Designing a nanobody against AseR

A tryptophan on a helix of the bacterial transcriptional repressor AseR marks the site considered here, with a histidine one turn away and a glutamate on another helix.

Target sequence: MAHITFTETVTIHQALSDPLRILIMRLLMERELCVCELVRALEEPQYKVSRHLAVLKNAGLVRDWREGTWMHYELAPTLPETWMAALRALMAVWDTQTEIQATLWRLHQRADRKPGEAVGCCKE

Starting nanobody: QVQLQESGGGLVQAGGSLRLSCAVSGITVSDVSTYWYRQAPGKQRELVAIINSNGFTQYADSAKGRFTISRDNTKNTVYLQMDNLKPEDTAVYYCNANNLNNEYWGQGTQVTVSS

Co-folded model of the target and the binder:
């Protein structure tokens, strides 16, 4: 089991000390998402969402990958099991907040997504 | 191995009630959010109700006051109680759960409401 250093732990805590980044993290705990899905659910401009995704990526919490011309984000699969357990516990705390509940509703209102179907991602 | 299996659909007259069940194996229902969707013929699939890991519930406007999502942790099962059913509630109903980059769907159960 790989351990994250103390400095990396501090960086993770700093990355989670922002309301928008908490919302982004909660959404990515549902599944991988492209920027346009995040923008729609968060109701924030794409440049702002992308900036916060970069902070989360630099902290090692998320990774990006490309499918054709579309960028996708997901929880970093290299996170230690201890951090995955911590994030699940945080999810339970976060889910008591109305902002989290509303954002999850908006993500899941996208009725055109089918299981396993690639979602038409951001064109802008 | 995660499996979701819906049951409880059928034919019912308008004004009637049905209770749908989503039996879950391979994950614990109290660790995830669980969703009921429905899809009528020729329509897009729409979200009906959510129950999150803490038990908080949310409903589509079309379902508020008539439908109740609930969870039984001992049976690892999520329910959708549907009361005062209307013909426009006719659809295939699906349960869905997501668990850290993984998305799981049931096969669906048909609900038909006759006038």
């Amino acid at each position: 089991m790989a351990h994250i250093t103390f400095t990396e732990t501090v960086t993770i805590h700093q990355a989670l000390s922002d309301p928008l980044r908490i919302l982004i993290m909660r959404l990515l705990m549902e599944r991988e998402l492209c920027v346009c899905e995040l923008v729609r659910a968060l109701e924030e401009p794409q440049y702002k969402v992308s900036r916060h995704l970069a902070v989360l990526k630099n902290a090692g919490l998320v990774r990006d990958w490309r499918e054709g011309t579309w960028m996708h984000y997901e929880l970093a699969p290299t996170l230690p099991e201890t951090w995955m357990a911590a994030l699940r516990a945080l999810m339970a705390v976060w889910d008591t907040q109305t902002e989290i509940q509303a954002t999850l509703w908006r993500l899941h209102q996208r009725a055109d997504r089918k299981p396993g179907e690639a979602v038409g991602c951001c064109k802008e | 191995q995660v499996q979701l299996q819906e049951s409880g659909g059928g034919l019912v007259q308008a004004g009637g009630s049905l209770r749908l069940s989503c039996a879950v194996s391979g994950i614990t229902v109290s660790d995830v959010s669980t969703y009921w969707y429905r899809q009528a013929p020729g329509k897009q699939r729409e979200l009906v109700a959510i129950i999150n890991s803490n038990g908080f519930t949310q409903y589509a406007d079309s379902a508020k006051g008539r439908f109740t999502i609930s969870r039984d942790n001992t049976k690892n099962t999520v329910y959708l109680q549907m009361d005062n059913l209307k013909p426009e509630d006719t659809a295939v109903y699906y349960c869905n759960a997501n668990n850290l980059n993984n998305e799981y769907w049931g096969q669906g159960t048909q609900v038909t409401v006759s006038s």

All structures and outcomes here are model predictions, and none has been checked by experiment. Numbering runs sequentially along each chain, not by an antibody scheme. Each variant is compared with the parent, the best design so far. Mutated residues belong to the nanobody, and the partners they contact belong to the target.

1. Framework and CDR2 residues of the nanobody gather around target Trp105. Among them, Gln58 rests against Trp105 and Gln101 and hydrogen-bonds to the Gln101 backbone. What does p.Gln58His do? Prediction: The variant is predicted to bind far worse, and no reliable pose emerges. A rigid ring may be unable to reproduce glutamine's reach, but without a pose this is conjecture.

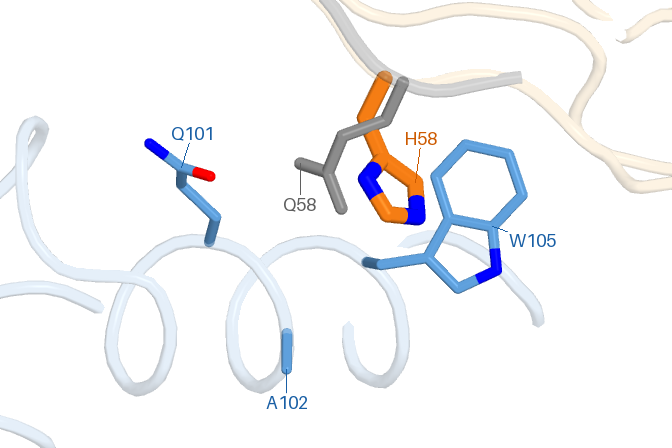
The p.Gln58His mutation near target Gln101, Ala102 and Trp105, with the old side chain gray, the new one orange and target residues blue. Each close-up shows one of several predicted models, with close polar atoms joined by dashes; the text goes by what most predictions agree on, which may be fewer bonds.

2. Ser53 in CDR2 only grazes Ala92 and Asp95. How does p.Ser53Leu fare? Prediction: The modelled interaction gets much stronger, and this variant becomes the parent. Leucine lies against Met91, Ala92 and Asp95, while nanobody Asn101 gains a backbone hydrogen bond with target Met29. Covering nonpolar helix surface probably contributes to the gain.

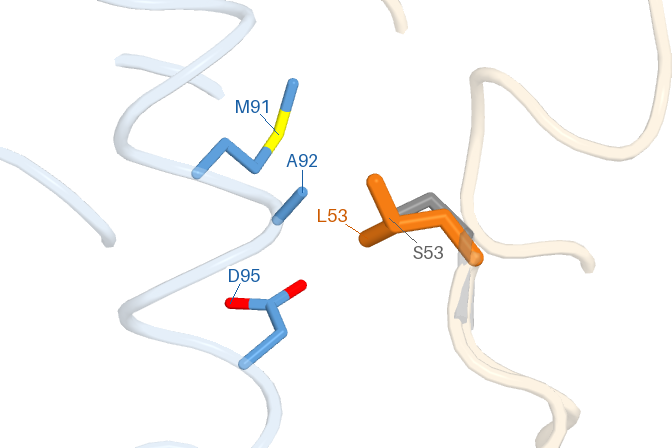
The p.Ser53Leu mutation beside target Met91, Ala92 and Asp95.

3. Asn101 in CDR3 now bonds to Met29, backbone to backbone. What follows from p.Asn101His? Prediction: The mutation is computed to be unfavorable. The pose shifts, and histidine loses that bond and merely brushes Glu74. The larger ring may fit this loop poorly.

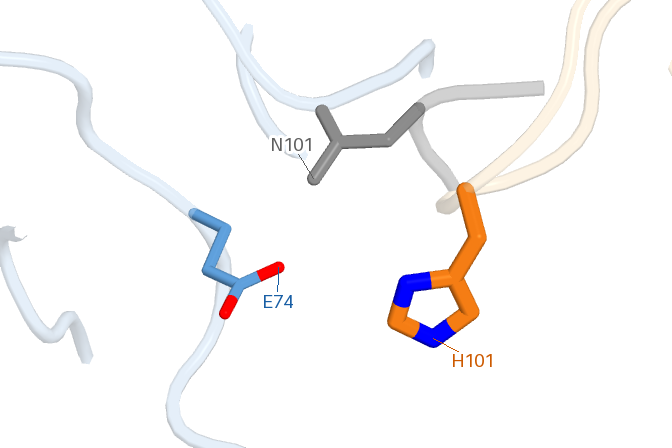
The p.Asn101His mutation near target Glu74, with the old nanobody superposed on the new pose.

4. Asn54 hydrogen-bonds to the Ala92 backbone, Gln58 to the Gln101 backbone, and Asn98 to Glu30. What if p.Asn54Tyr, p.Gln58Phe and p.Asn98Glu come together? Prediction: Binding is predicted to be far worse, with no dependable pose. Rings replace amides, and a new negative charge could face Glu30, but the blame cannot be apportioned.

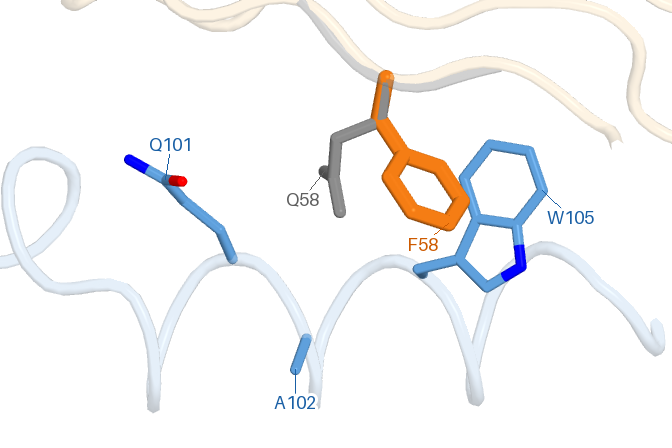
The p.Gln58Phe mutation, overlaid on the parent's pose, near target Gln101, Ala102 and Trp105.

5. Tyr35 in CDR1 hydrogen-bonds to Glu30 and His108 and leans on the histidine. What is the effect of p.Tyr35Arg? Prediction: This variant is predicted to bind better and becomes the parent. Arginine keeps the hydrogen bond and packing with His108 and forms a salt bridge with Glu30. Charge pairing plausibly helps outweigh losses elsewhere, including the CDR3 backbone bonds to Met29.

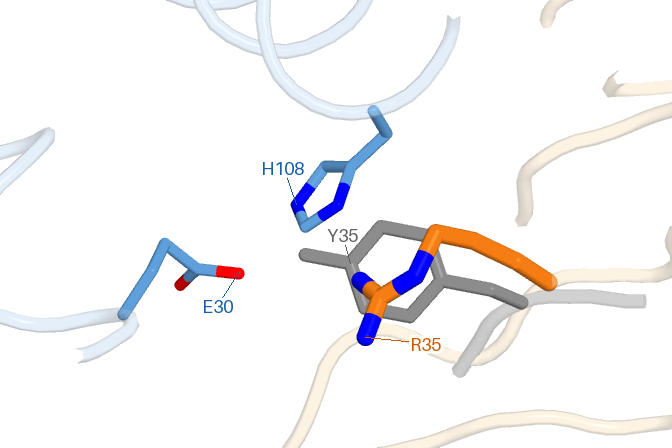
The p.Tyr35Arg mutation with target Glu30 and His108.

6. Leu53 currently touches Ala92 and Asp95. Where does p.Leu53Met lead? Prediction: The modelled interaction is about unchanged, so the parent stays. Methionine makes no lasting contact, but nanobody Ser33 and Asn54 gain hydrogen bonds to target Glu30 and Asp95. These may compensate, and packing at position 53 seems not to be the whole story.

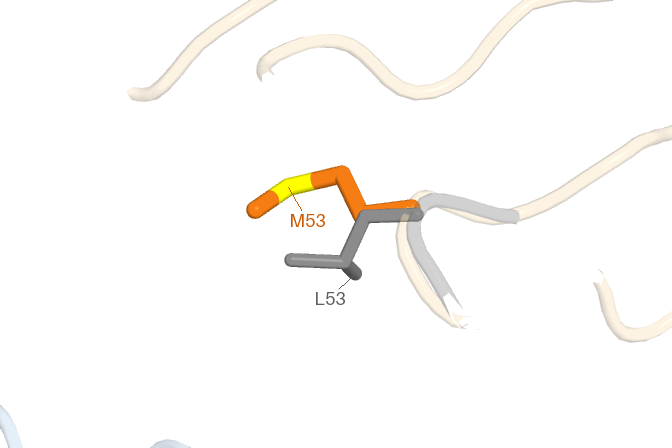
The p.Leu53Met mutation, with the old nanobody superposed on the new pose and no target residue near enough to draw.

7. Asn52 in CDR2 hydrogen-bonds to the Asp95 backbone. What comes of p.Asn52Gly? Prediction: The mutation is computed to be roughly neutral and is not kept. Glycine has no stable partner, while nanobody Asn54 picks up a bond to target Asp95. The loop appears to have alternative ways of meeting this helix.

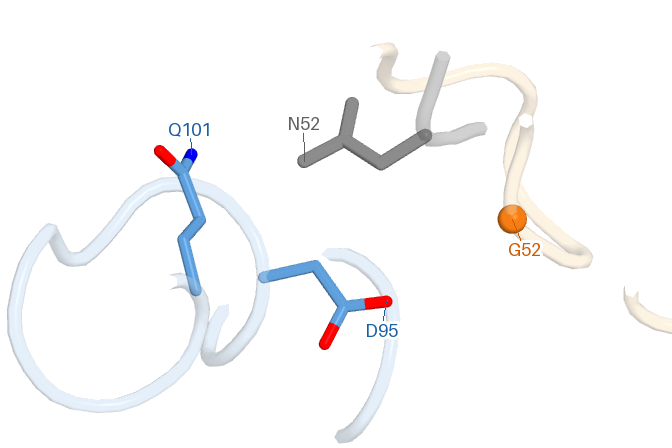
The p.Asn52Gly mutation near target Asp95 and Gln101.

8. Arg35 engages Glu30 and His108, Leu53 touches Ala92 and Asp95, and Leu100 in CDR3 lies against Met29 and Arg88. How do p.Arg35Ile, p.Leu53Ile and p.Leu100Val act together? Prediction: The variant is predicted to bind about as well, and the parent stands. Ile35 touches His108 without a salt bridge, Ile53 meets Met91, and Val100 meets Leu75 and bonds to the Glu32 backbone. The new contacts may offset the lost charge pair.

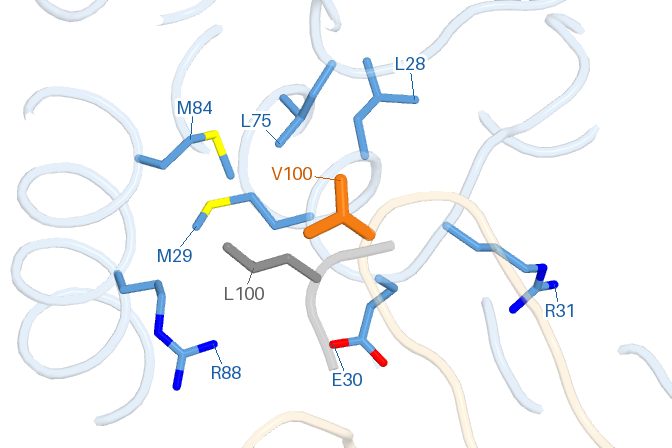
The p.Leu100Val mutation among target residues including Met29, Leu75, Met84 and Arg88.

9. Arg35 spans Glu30 and His108, Phe56 in CDR2 covers Thr96 and Gln101, and Asn98 bonds to both the side chain and backbone of Glu30. What about p.Arg35Ser, p.Phe56Ser and p.Asn98Gly? Prediction: The modelled interaction gets much weaker. Ser35 and Ser56 scarcely reach His108 and Asp95, respectively, and Gly98 holds no contact. Shortening all three side chains probably strips too much from the interface.

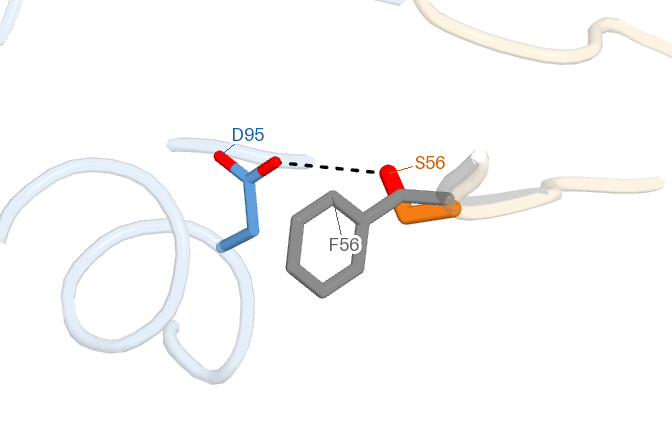
The p.Phe56Ser mutation near target Asp95, with the old nanobody superposed on the new pose.

10. Arg35 pairs with Glu30, Leu53 contacts Ala92 and Asp95, and Glu103 in CDR3 just skims Arg31. What results from p.Arg35Tyr, p.Leu53Ala and p.Glu103Ser? Prediction: The combination is computed to be strongly unfavorable. Tyrosine hydrogen-bonds to Glu30 and His108, while Ala53 and Ser103 lack steady partners. Giving up both earlier gains is a likely reason, though the effect at position 103 is not isolated.

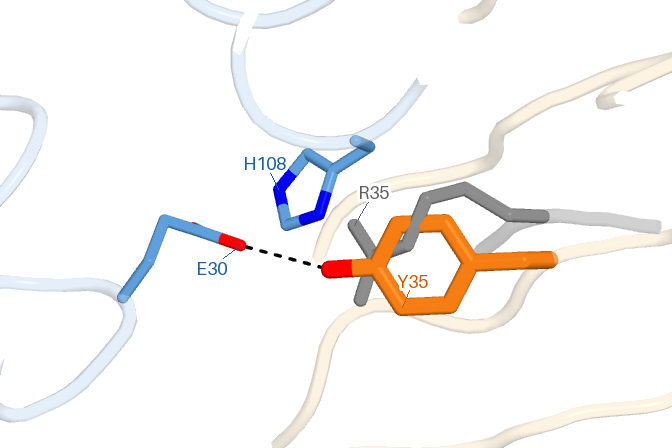
The p.Arg35Tyr mutation with target Glu30 and His108.

11. Arg35 bridges to Glu30, Ile50 in CDR2 sits against Trp105 and His108, and Leu100 against Met29 and Arg88. How does the site take p.Arg35Lys, p.Ile50Phe and p.Leu100Phe? Prediction: This variant is predicted to bind worse. Phe50 adds Leu104 and Phe100 adds Leu75 and Met84, but Lys35 only touches His108, with no salt bridge. A positive charge alone does not seem to reproduce arginine's geometry, although the rings may share responsibility.

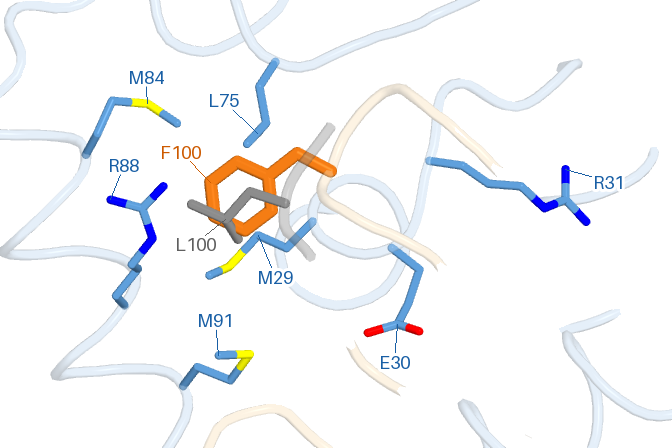
The p.Leu100Phe mutation among target residues including Met29, Leu75, Met84 and Arg88.

12. Asn98 in CDR3 nestles against Glu30, bonding to its side chain and backbone. What does p.Asn98Ala do alone? Prediction: The modelled interaction gets weaker. Alanine hardly reaches Glu30, and its methyl group cannot hydrogen-bond, which suggests that this position needs a polar group.

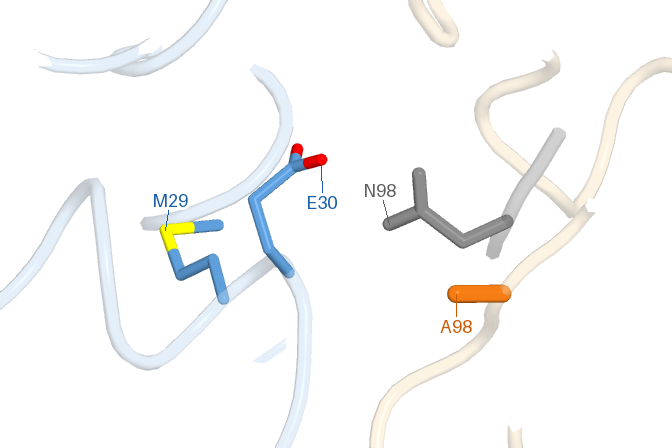
The p.Asn98Ala mutation near target Met29 and Glu30.

13. Asn98 holds Glu30, whereas Val32 in CDR1 and Asn101 have no persistent partner in this parent. What happens with p.Val32Ile, p.Asn98Ser and p.Asn101Gly? Prediction: The set is computed to be favorable, and all three mutations carry forward. Ser98 preserves the Glu30 bonds, Gly101 and nanobody Leu100 form backbone bonds with Met29, and Ile32 still makes no steady contact. Smaller residues may let CDR3 settle closer, but no single mutation can be credited.

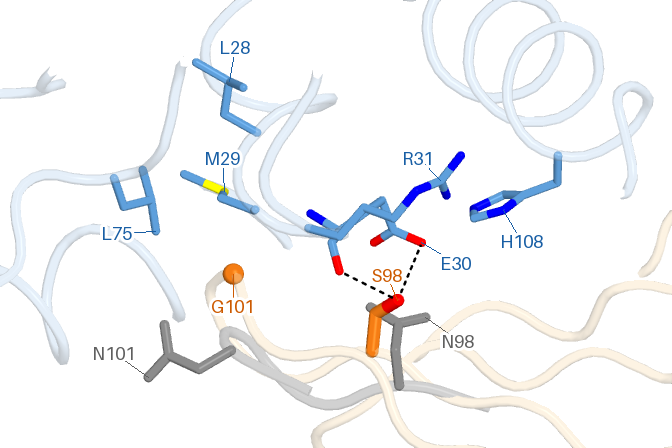
The p.Asn98Ser and p.Asn101Gly mutations near target residues including Met29, Glu30 and Arg31.

14. Arg35 pairs with Glu30, while Asn52 and Gln58 bond to the backbones of Asp95 and Gln101. What is expected of p.Arg35Tyr, p.Asn52Gly and p.Gln58Leu? Prediction: Binding is predicted to be worse. Tyr35 trades the salt bridge for a hydrogen bond, Gly52 loses contact, and Leu58 still touches Gln101 and Trp105 but cannot make glutamine's bond. Since p.Asn52Gly was neutral in an earlier parent, the other two are likelier causes.

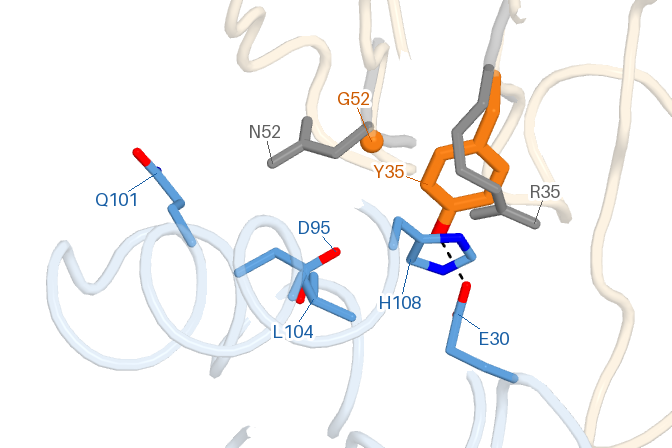
The p.Arg35Tyr and p.Asn52Gly mutations near target residues including Glu30, Asp95 and His108.

15. The backbone of Asp31 in CDR1 bonds to Arg88, Leu53 touches Met91 and Ala92, and Ser98 bonds to Glu30. How do p.Asp31Arg, p.Leu53Tyr and p.Ser98Val turn out? Prediction: Together they are computed to be strongly unfavorable. Tyr53 gains hydrogen bonds to Met91, Ala92 and Asp95, but the new Arg31 has no steady contact and Val98 touches Glu30 without bonding. Lost polar anchors, and perhaps repulsion from target Arg88, may outweigh tyrosine's additions.

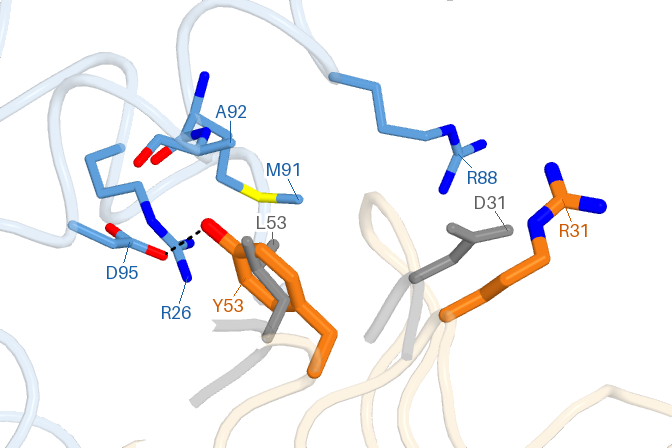
The p.Leu53Tyr and p.Asp31Arg mutations near target Arg26, Arg88, Met91, Ala92 and Asp95.

16. Arg35 pairs with Glu30, Leu53 rests on Met91 and Ala92, and Gly101 bonds to the Met29 backbone. What do p.Arg35Glu, p.Leu53Phe and p.Gly101Ser bring? Prediction: The modelled interaction gets much weaker, and the pose shifts. Glu35 keeps its hold on His108 but puts a negative charge beside Glu30, Phe53 retains only Met91, and Ser101 loses contact. Repulsion is a plausible contributor, though not an isolated one.

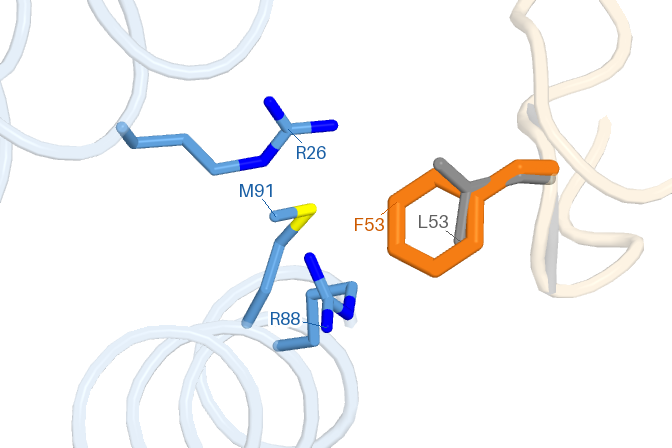
The p.Leu53Phe mutation near target Arg26, Arg88 and Met91, with the old nanobody superposed on the new pose.

The best design is variant 13, which carries p.Val32Ile, p.Tyr35Arg, p.Ser53Leu, p.Asn98Ser and p.Asn101Gly. It is predicted to bind far better than the starting nanobody, with a confidently modelled interface.

Final nanobody: QVQLQESGGGLVQAGGSLRLSCAVSGITVSDISTRWYRQAPGKQRELVAIINLNGFTQYADSAKGRFTISRDNTKNTVYLQMDNLKPEDTAVYYCNASNLGNEYWGQGTQVTVSS

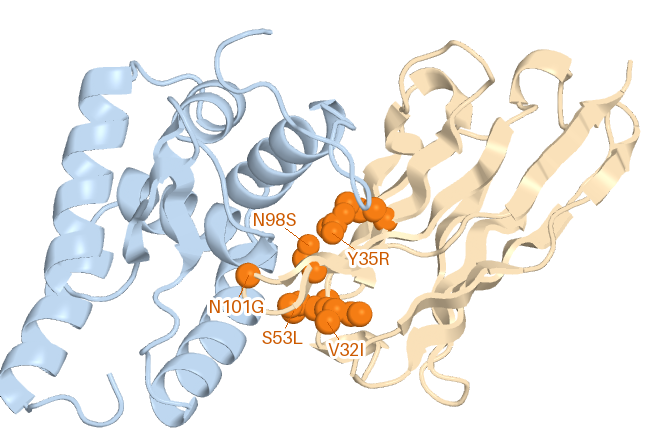
The final complex, with the target pale blue, the nanobody pale orange and side chains that differ from the start as orange spheres.

What, then, does AseR want from a binder? At target Glu30, the predictions favor arginine at nanobody position 35, which also reaches His108, and a small hydrogen-bonding residue, serine or asparagine, at 98. They favor leucine at 53 against the helix bearing Met91 and Ala92, with methionine a comparable alternative. Glycine at 101 is compatible with backbone bonding to Met29. Around target Trp105, the best model keeps nanobody Leu47 and Ile50 for nonpolar packing and Gln58 for its bond to the Gln101 backbone, while Asn52 appears replaceable.

The predictions argue against histidine at 58 or 101 and against losing the polar group at 98. Less directly, since these came in combinations, they also disfavor acidic residues facing Glu30 and aromatic rings at 53.